Reading a minibinder's interface with NifW

A phenylalanine on a helix of NifW, the nitrogenase-stabilizing/protective protein of Polaromonas naphthalenivorans, meets three side chains of a 71-residue minibinder. All structures and binding outcomes here are computational estimates, and none has been measured.

Target: MENFLQQLKTLSSAEDFMQYFGVPFDQKVMNISRLHILKRFFQYLRQETPLAQTDELQMFTAYRALLTKAYGDFVTSTPAQEKVFKVFQDTDGKQHVTLDSLRASMPQRAAAA

Starting binder: NNYSSREIKEELVRRIWRVMTKILKELEDLKKEVRANPELSEKRKKKIVEAFELDQAEPPPPEDKFMGLLN

Computed backbone of the complex, before any changes:
Amino acid sequence: MENFLQQLKTLSSAEDFMQYFGVPFDQKVMNISRLHILKRFFQYLRQETPLAQTDELQMFTAYRALLTKAYGDFVTSTPAQEKVFKVFQDTDGKQHVTLDSLRASMPQRAAAA
Amino acid sequence: NNYSSREIKEELVRRIWRVMTKILKELEDLKKEVRANPELSEKRKKKIVEAFELDQAEPPPPEDKFMGLLN
């Protein structure tokens, strides 16, 4: 494992966290809940009791477990998040290209980041 | 690479804060673009913006305060 600290400094999206720590994820869940997952991950990091000094592999493994737990908390969509999808679907058959254009010009919010 | 486990945890938490803040700014920019879009009716603009706001987690505090919550 290269410099752990340096690698953490490269993480720039919620998906980067999942990919870096090797946590399997469904992109649909991430599209809906990425902000909530990160907030939950912070809460678990904050609640982590002081561990003795550990090597980088032990830290990586522990953080992967906490991120996995945080992700699992949001596997099921909330009613508010379903409404975002419904708004999107309601325009599909009569789509003014505007909403799709906004998603295309802002890929991280609408699709995958 | 002789840094403590605390330094690693602090950097991880700082990255979480930066990414969360980036996501929220992108959402605010998207809401502005929706509001400014002449091709959307006012009813549609309201519905879209309301959906984003219902989905939005409470924004984190400034970085220094957020890091202070860690201990």

That residue is target F17, and it touches L12, I16 and V19 on the binder's first helix. The second helix reaches target H36, V84 and V87, and the third covers target F42 and R46. Each design mutates the baseline, meaning the best binder so far.

Q: Should S to P at position 5, R to S at 15 and L to T at 24 make binding worse than at the start?

A: No, it is predicted to improve, and this becomes the baseline. All three sit in the first helix. R15 hydrogen-bonds to the backbone of target K9 and L11; the smaller S15 bonds to that of target L8 and touches target F17, while binder R18 takes over the old bonds. This exchange may help, though no mutation is isolated.

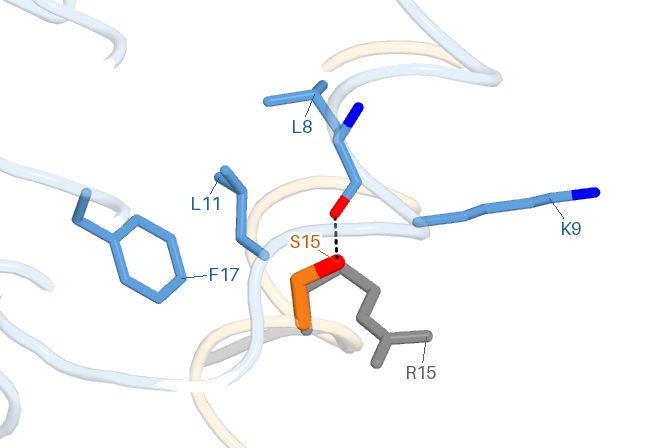
R (gray) to S (orange) at position 15, with target L8, K9, L11 and F17 in blue. These views use one predicted model apiece and draw its polar contacts as dashes; the text counts only contacts that most of the models share.

Q: Do F to V at position 52 and L to Y at 54 hurt binding?

A: No, they are predicted to help, and both carry forward. In the second helix, L54 touches only target A80, whereas Y54 also reaches target I32, H36, Q81 and V84. Its broad, polar-tipped ring may suit this mixed surface, outweighing the packing on target F88 that V52 mostly gives up.

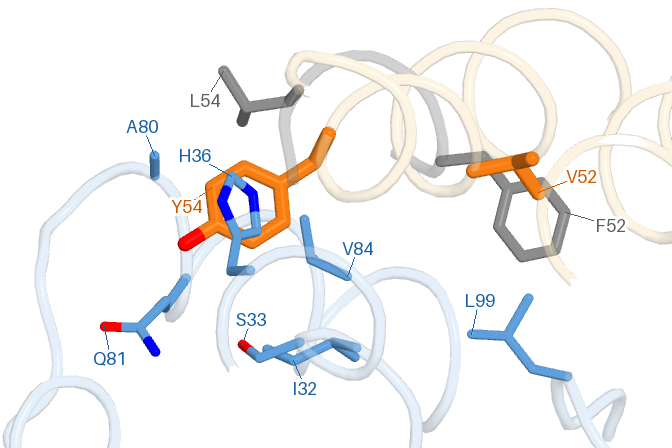
L to Y at position 54 and F to V at 52, near target I32, H36, A80 and V84.

Q: Are L to F at position 12, I to W at 23 and L to M at 30 likely to strengthen binding?

A: No, predicted binding weakens, so the baseline stays. L12 fills a hydrophobic pocket, but F12 loses target L8, F17, F41 and L45, suggesting that the rigid ring fits poorly. W23 and M30 both reach target R103.

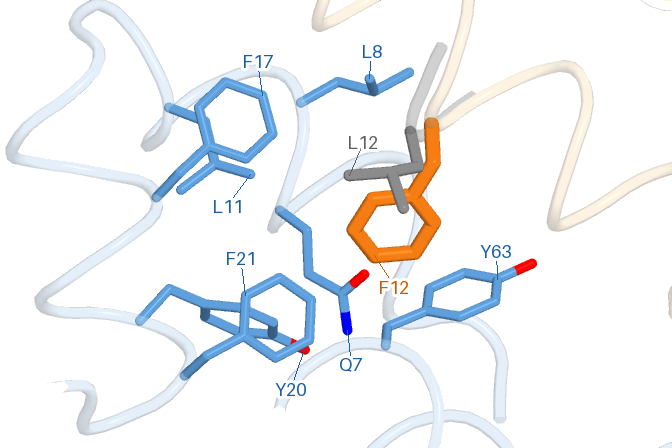
L to F at position 12, near target L8, F17, F21 and Y63.

Q: Would a design with P to Q at position 5, K to H at 22 and D to H at 55 bind less well?

A: Yes, less well by prediction, and it is dropped. H22 loses lysine's hydrogen bond to the backbone of target S12, and H55 loses aspartate's bonds to that of target R34, L35 and H36. New contacts from Q5 and H55 apparently do not compensate.

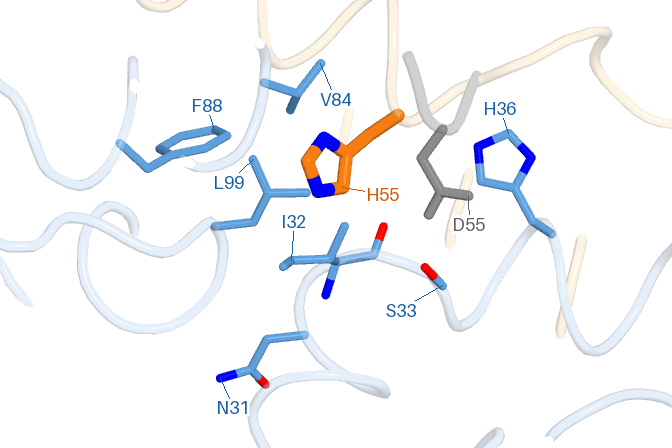
D to H at position 55, near target I32, H36, V84 and F88.

Q: Should E to A at position 11 and Y to L at 54 leave binding worse than the baseline's?

A: Yes, worse binding is expected, so neither is kept. A11 loses target K9, and L54 no longer packs against target I32, H36 or Q81. This again points to the tyrosine ring, although A11 may share the cost.

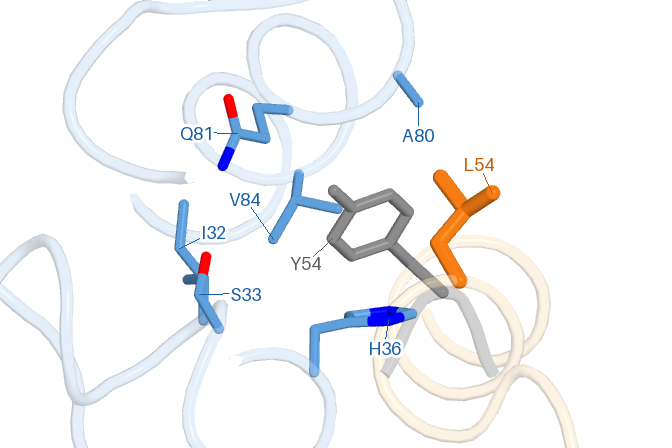
Y to L at position 54, near target I32, H36, Q81 and V84.

Q: Do I to F at position 23, D to Y at 55 and Q to W at 56 hurt binding?

A: No, computed binding is essentially unchanged, and the baseline stands. F23 keeps isoleucine's partners. Y55 and W56 both cover target I32 and V84, perhaps offsetting the loss of aspartate's bonds to the target backbone.

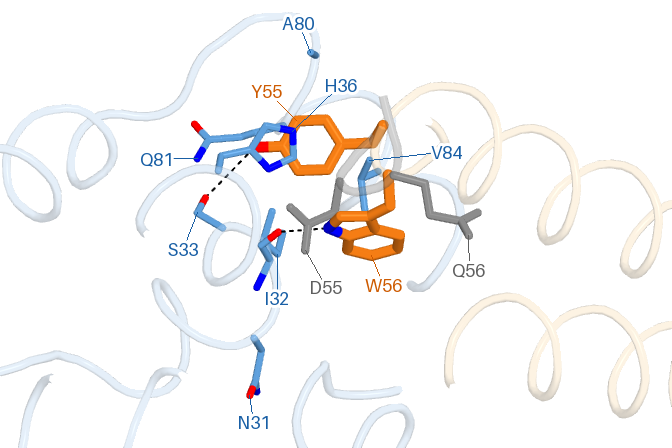
D to Y at position 55 and Q to W at 56, near target I32, H36 and V84.

Q: Are V to T at position 19 and D to M at 55 likely to strengthen binding?

A: Yes, predicted binding improves, and both join the baseline. T19, shaped like valine, keeps the same neighbors. M55 trades hydrogen bonds for packing against target I32, V84 and L99, while binder I48 gains target F88 and V97. Flexible, nonpolar methionine plausibly suits this patch, but its effect cannot be separated from threonine's.

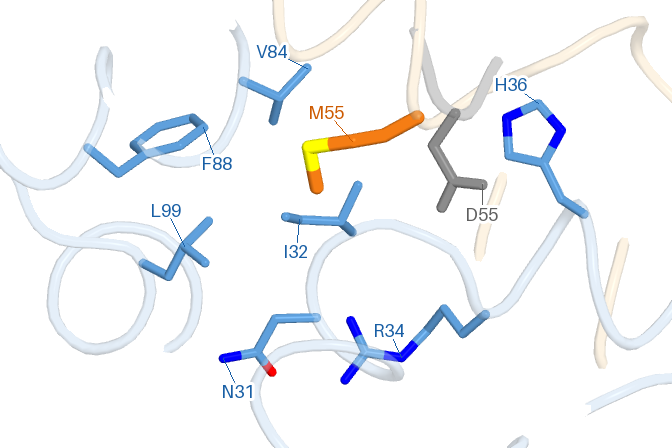
D to M at position 55, near target I32, V84 and L99.

Q: Would a design with E to I at position 11, E to L at 33 and V to R at 34 bind less well?

A: Yes, it is modelled as weaker and is set aside. I11 adds target L8, but farther along the first helix L33 loses the hydrogen bond to target S105, and R34 only grazes the target. Which mutation costs most is unclear.

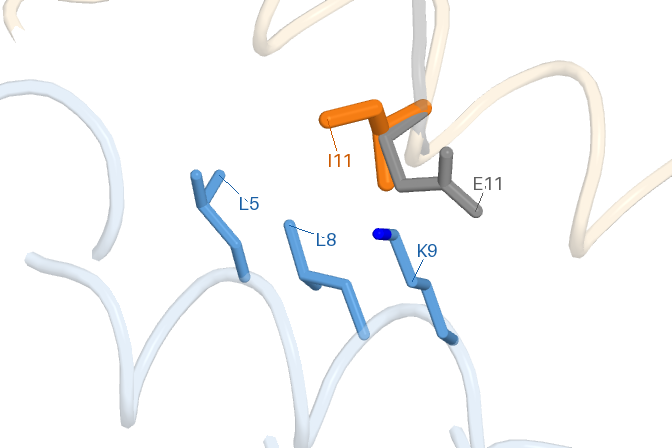
E to I at position 11, near target L5, L8 and K9.

Q: Should T to N at position 19 and R to K at 44 make binding worse?

A: No, it is expected to match the baseline, which stays. N19 gains hydrogen bonds to the backbone of target L11 and S13 but leaves target L38. In the second helix, K44 loses arginine's bond to target V87, so gains and losses may cancel.

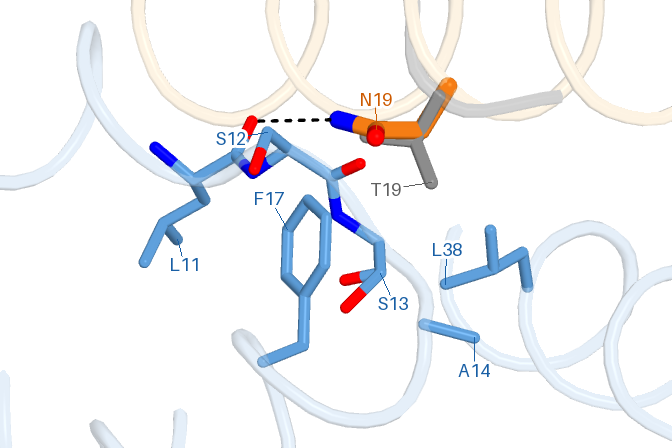
T to N at position 19, near target L11, S13, F17 and L38.

Q: Do K to I at position 9 and R to W at 18 hurt binding?

A: No, predicted binding hardly changes, and neither is adopted. I9 still lies against target L45 and Y63, perhaps standing in for lysine's hydrocarbon stem, while W18 finds no lasting partner. Both positions give up hydrogen bonds to the target backbone.

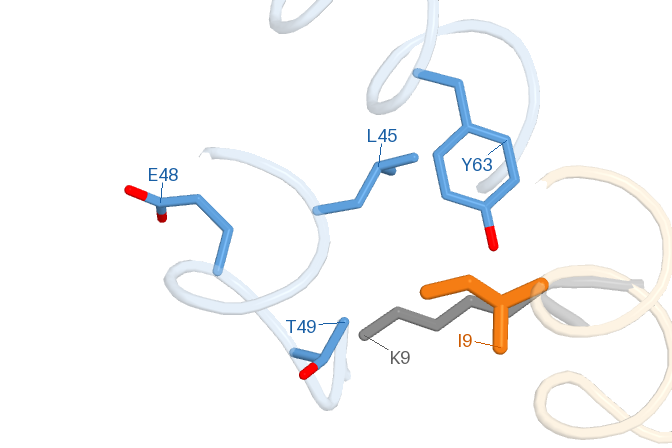
K to I at position 9, near target L45, T49 and Y63.

Q: Are L to W at position 27 and E to Y at 33 likely to strengthen binding?

A: No, the prediction is neutral, so the baseline holds. W27 reaches target L99, and Y33 keeps the bond to target S105 while adding target M106 and P107. Packing lost at binder P5, R44 and I48 may offset this.

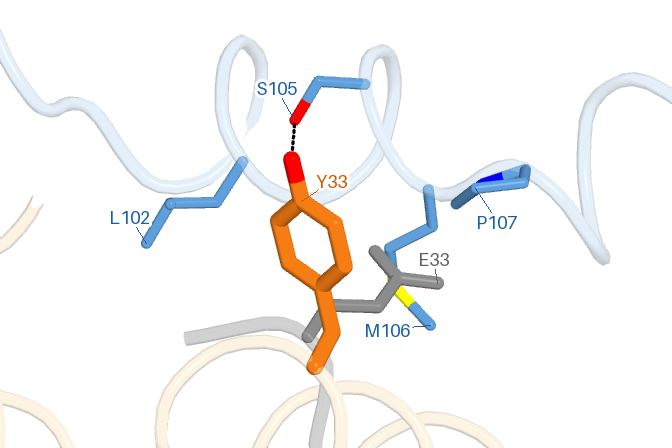
E to Y at position 33, near target S105, M106 and P107.

Q: Would a design with P to I at position 5, T to H at 19 and F to D at 66 bind less well?

A: Yes, predicted binding is far weaker, and it is dropped. I5 retains target M59, and H19 makes contacts much like those of N19. In the third helix, D66 loses phenylalanine's contact with target F42. Replacing that ring with a charge is a plausible cause, though it is not tested alone.

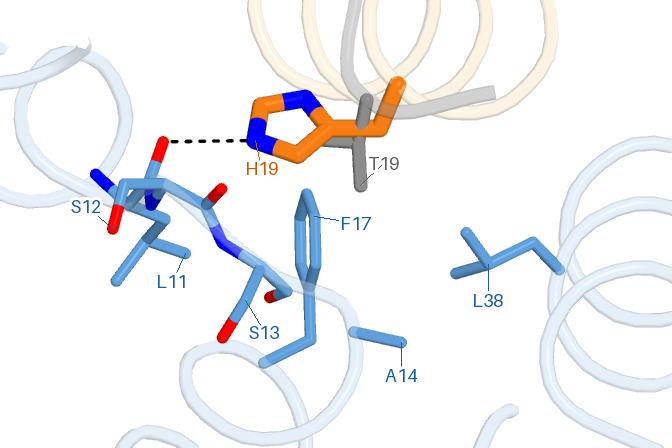
T to H at position 19, near target L11, S12, S13 and F17.

Q: Should E to F at position 33, R to A at 44 and E to S at 58 make binding worse?

A: No, computed binding is about the same, and none is kept. F33 and A44 lose hydrogen bonds to target S105 and V87, respectively. In possible compensation, F33 adds target M106 and P107, and loop residue S58 rests against target K39.

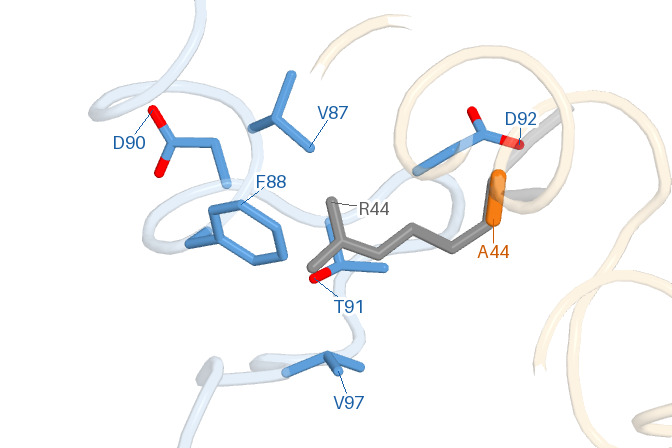
R to A at position 44, near target V87, T91 and D92.

Q: Do I to D at position 16, L to T at 40 and A to Q at 57 hurt binding?

A: Yes, they are predicted to hurt, so the baseline stays. I16 lies against target F17 and F41, whereas D16 puts a charge beside target F17 and F42, where shedding water is probably costly. The other two mutations affect loop positions with little contact to lose.

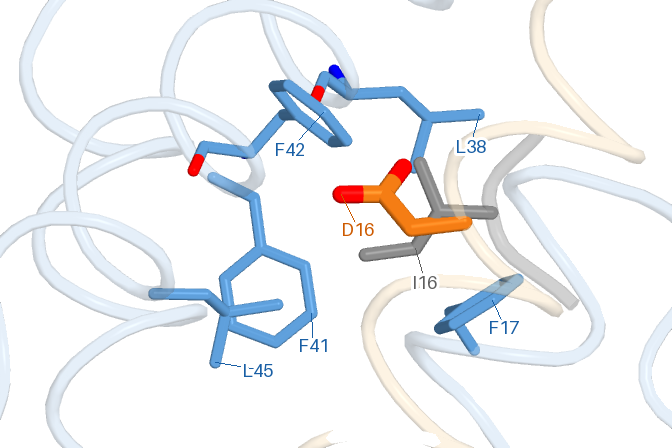
I to D at position 16, near target F17, F41 and F42.

Q: Are E to I at position 26, R to F at 44 and A to L at 57 likely to strengthen binding?

A: No, they are modelled as neutral and are not retained. I26 moves from target M106 to R109, F44 exchanges target V87 for Q95 and L99, and L57 adds target L35 and K39. The new contacts seem worth about as much as the old.

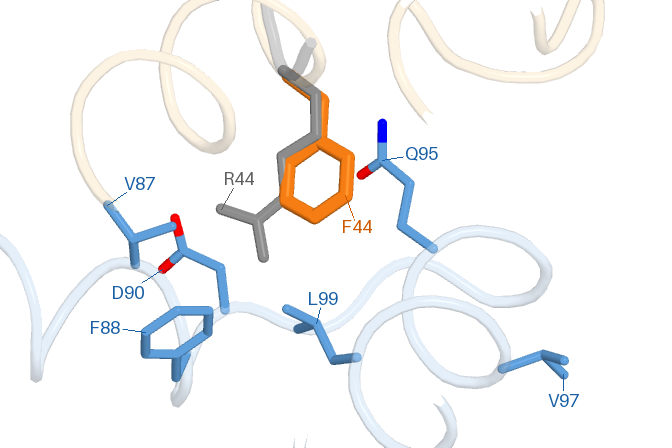
R to F at position 44, near target V87, Q95 and L99.

Q: Would a design with I to L at position 23 and A to P at 57 bind less well?

A: No, it is predicted to bind about as well, leaving the baseline in place. The similarly hydrophobic L23 keeps target R34 and L35. P57 adds target L35 and K39, while binder Y54 loses its packing against target H36.

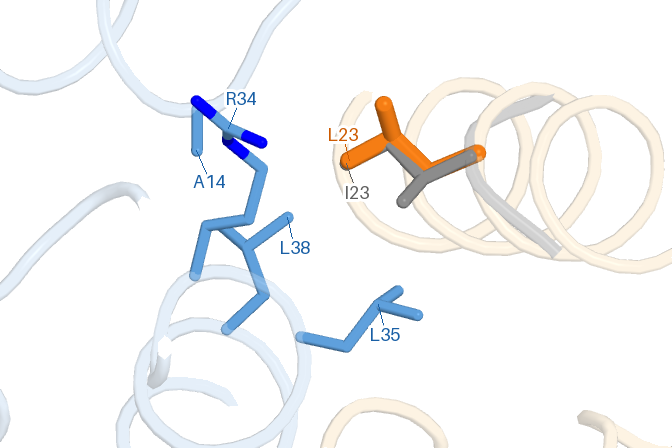
I to L at position 23, near target R34, L35 and L38.

The best design overall is the seventh, predicted to bind far better than the start. It carries P5, S15, T19, T24, V52, Y54 and M55.

Final binder: NNYSPREIKEELVRSIWRTMTKITKELEDLKKEVRANPELSEKRKKKIVEAVEYMQAEPPPPEDKFMGLLN

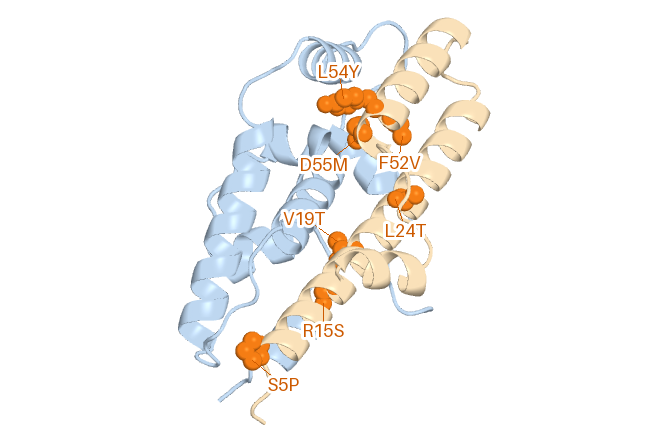
The final complex, with the target pale blue, the binder pale orange and side chains that differ from the start as orange spheres.

The predictions favor a hydrophobic core on the binder's first helix, with L12 and I16 against target F17 and F41, flanked by small S15 and T19. On the second helix they favor aromatic Y54 over target I32, H36 and A80, and flexible, nonpolar M55 against target I32, V84 and L99. On the third they favor keeping F66 against target F42. Binder positions 23, 44 and 57 appear more tolerant.

Because the mutations come in groups, these preferences are inferences. They argue against a bulky ring at binder position 12, a negative charge at 16 or 66, and trimming the ring at 54. Extra packing at the edges does not reliably improve predicted binding.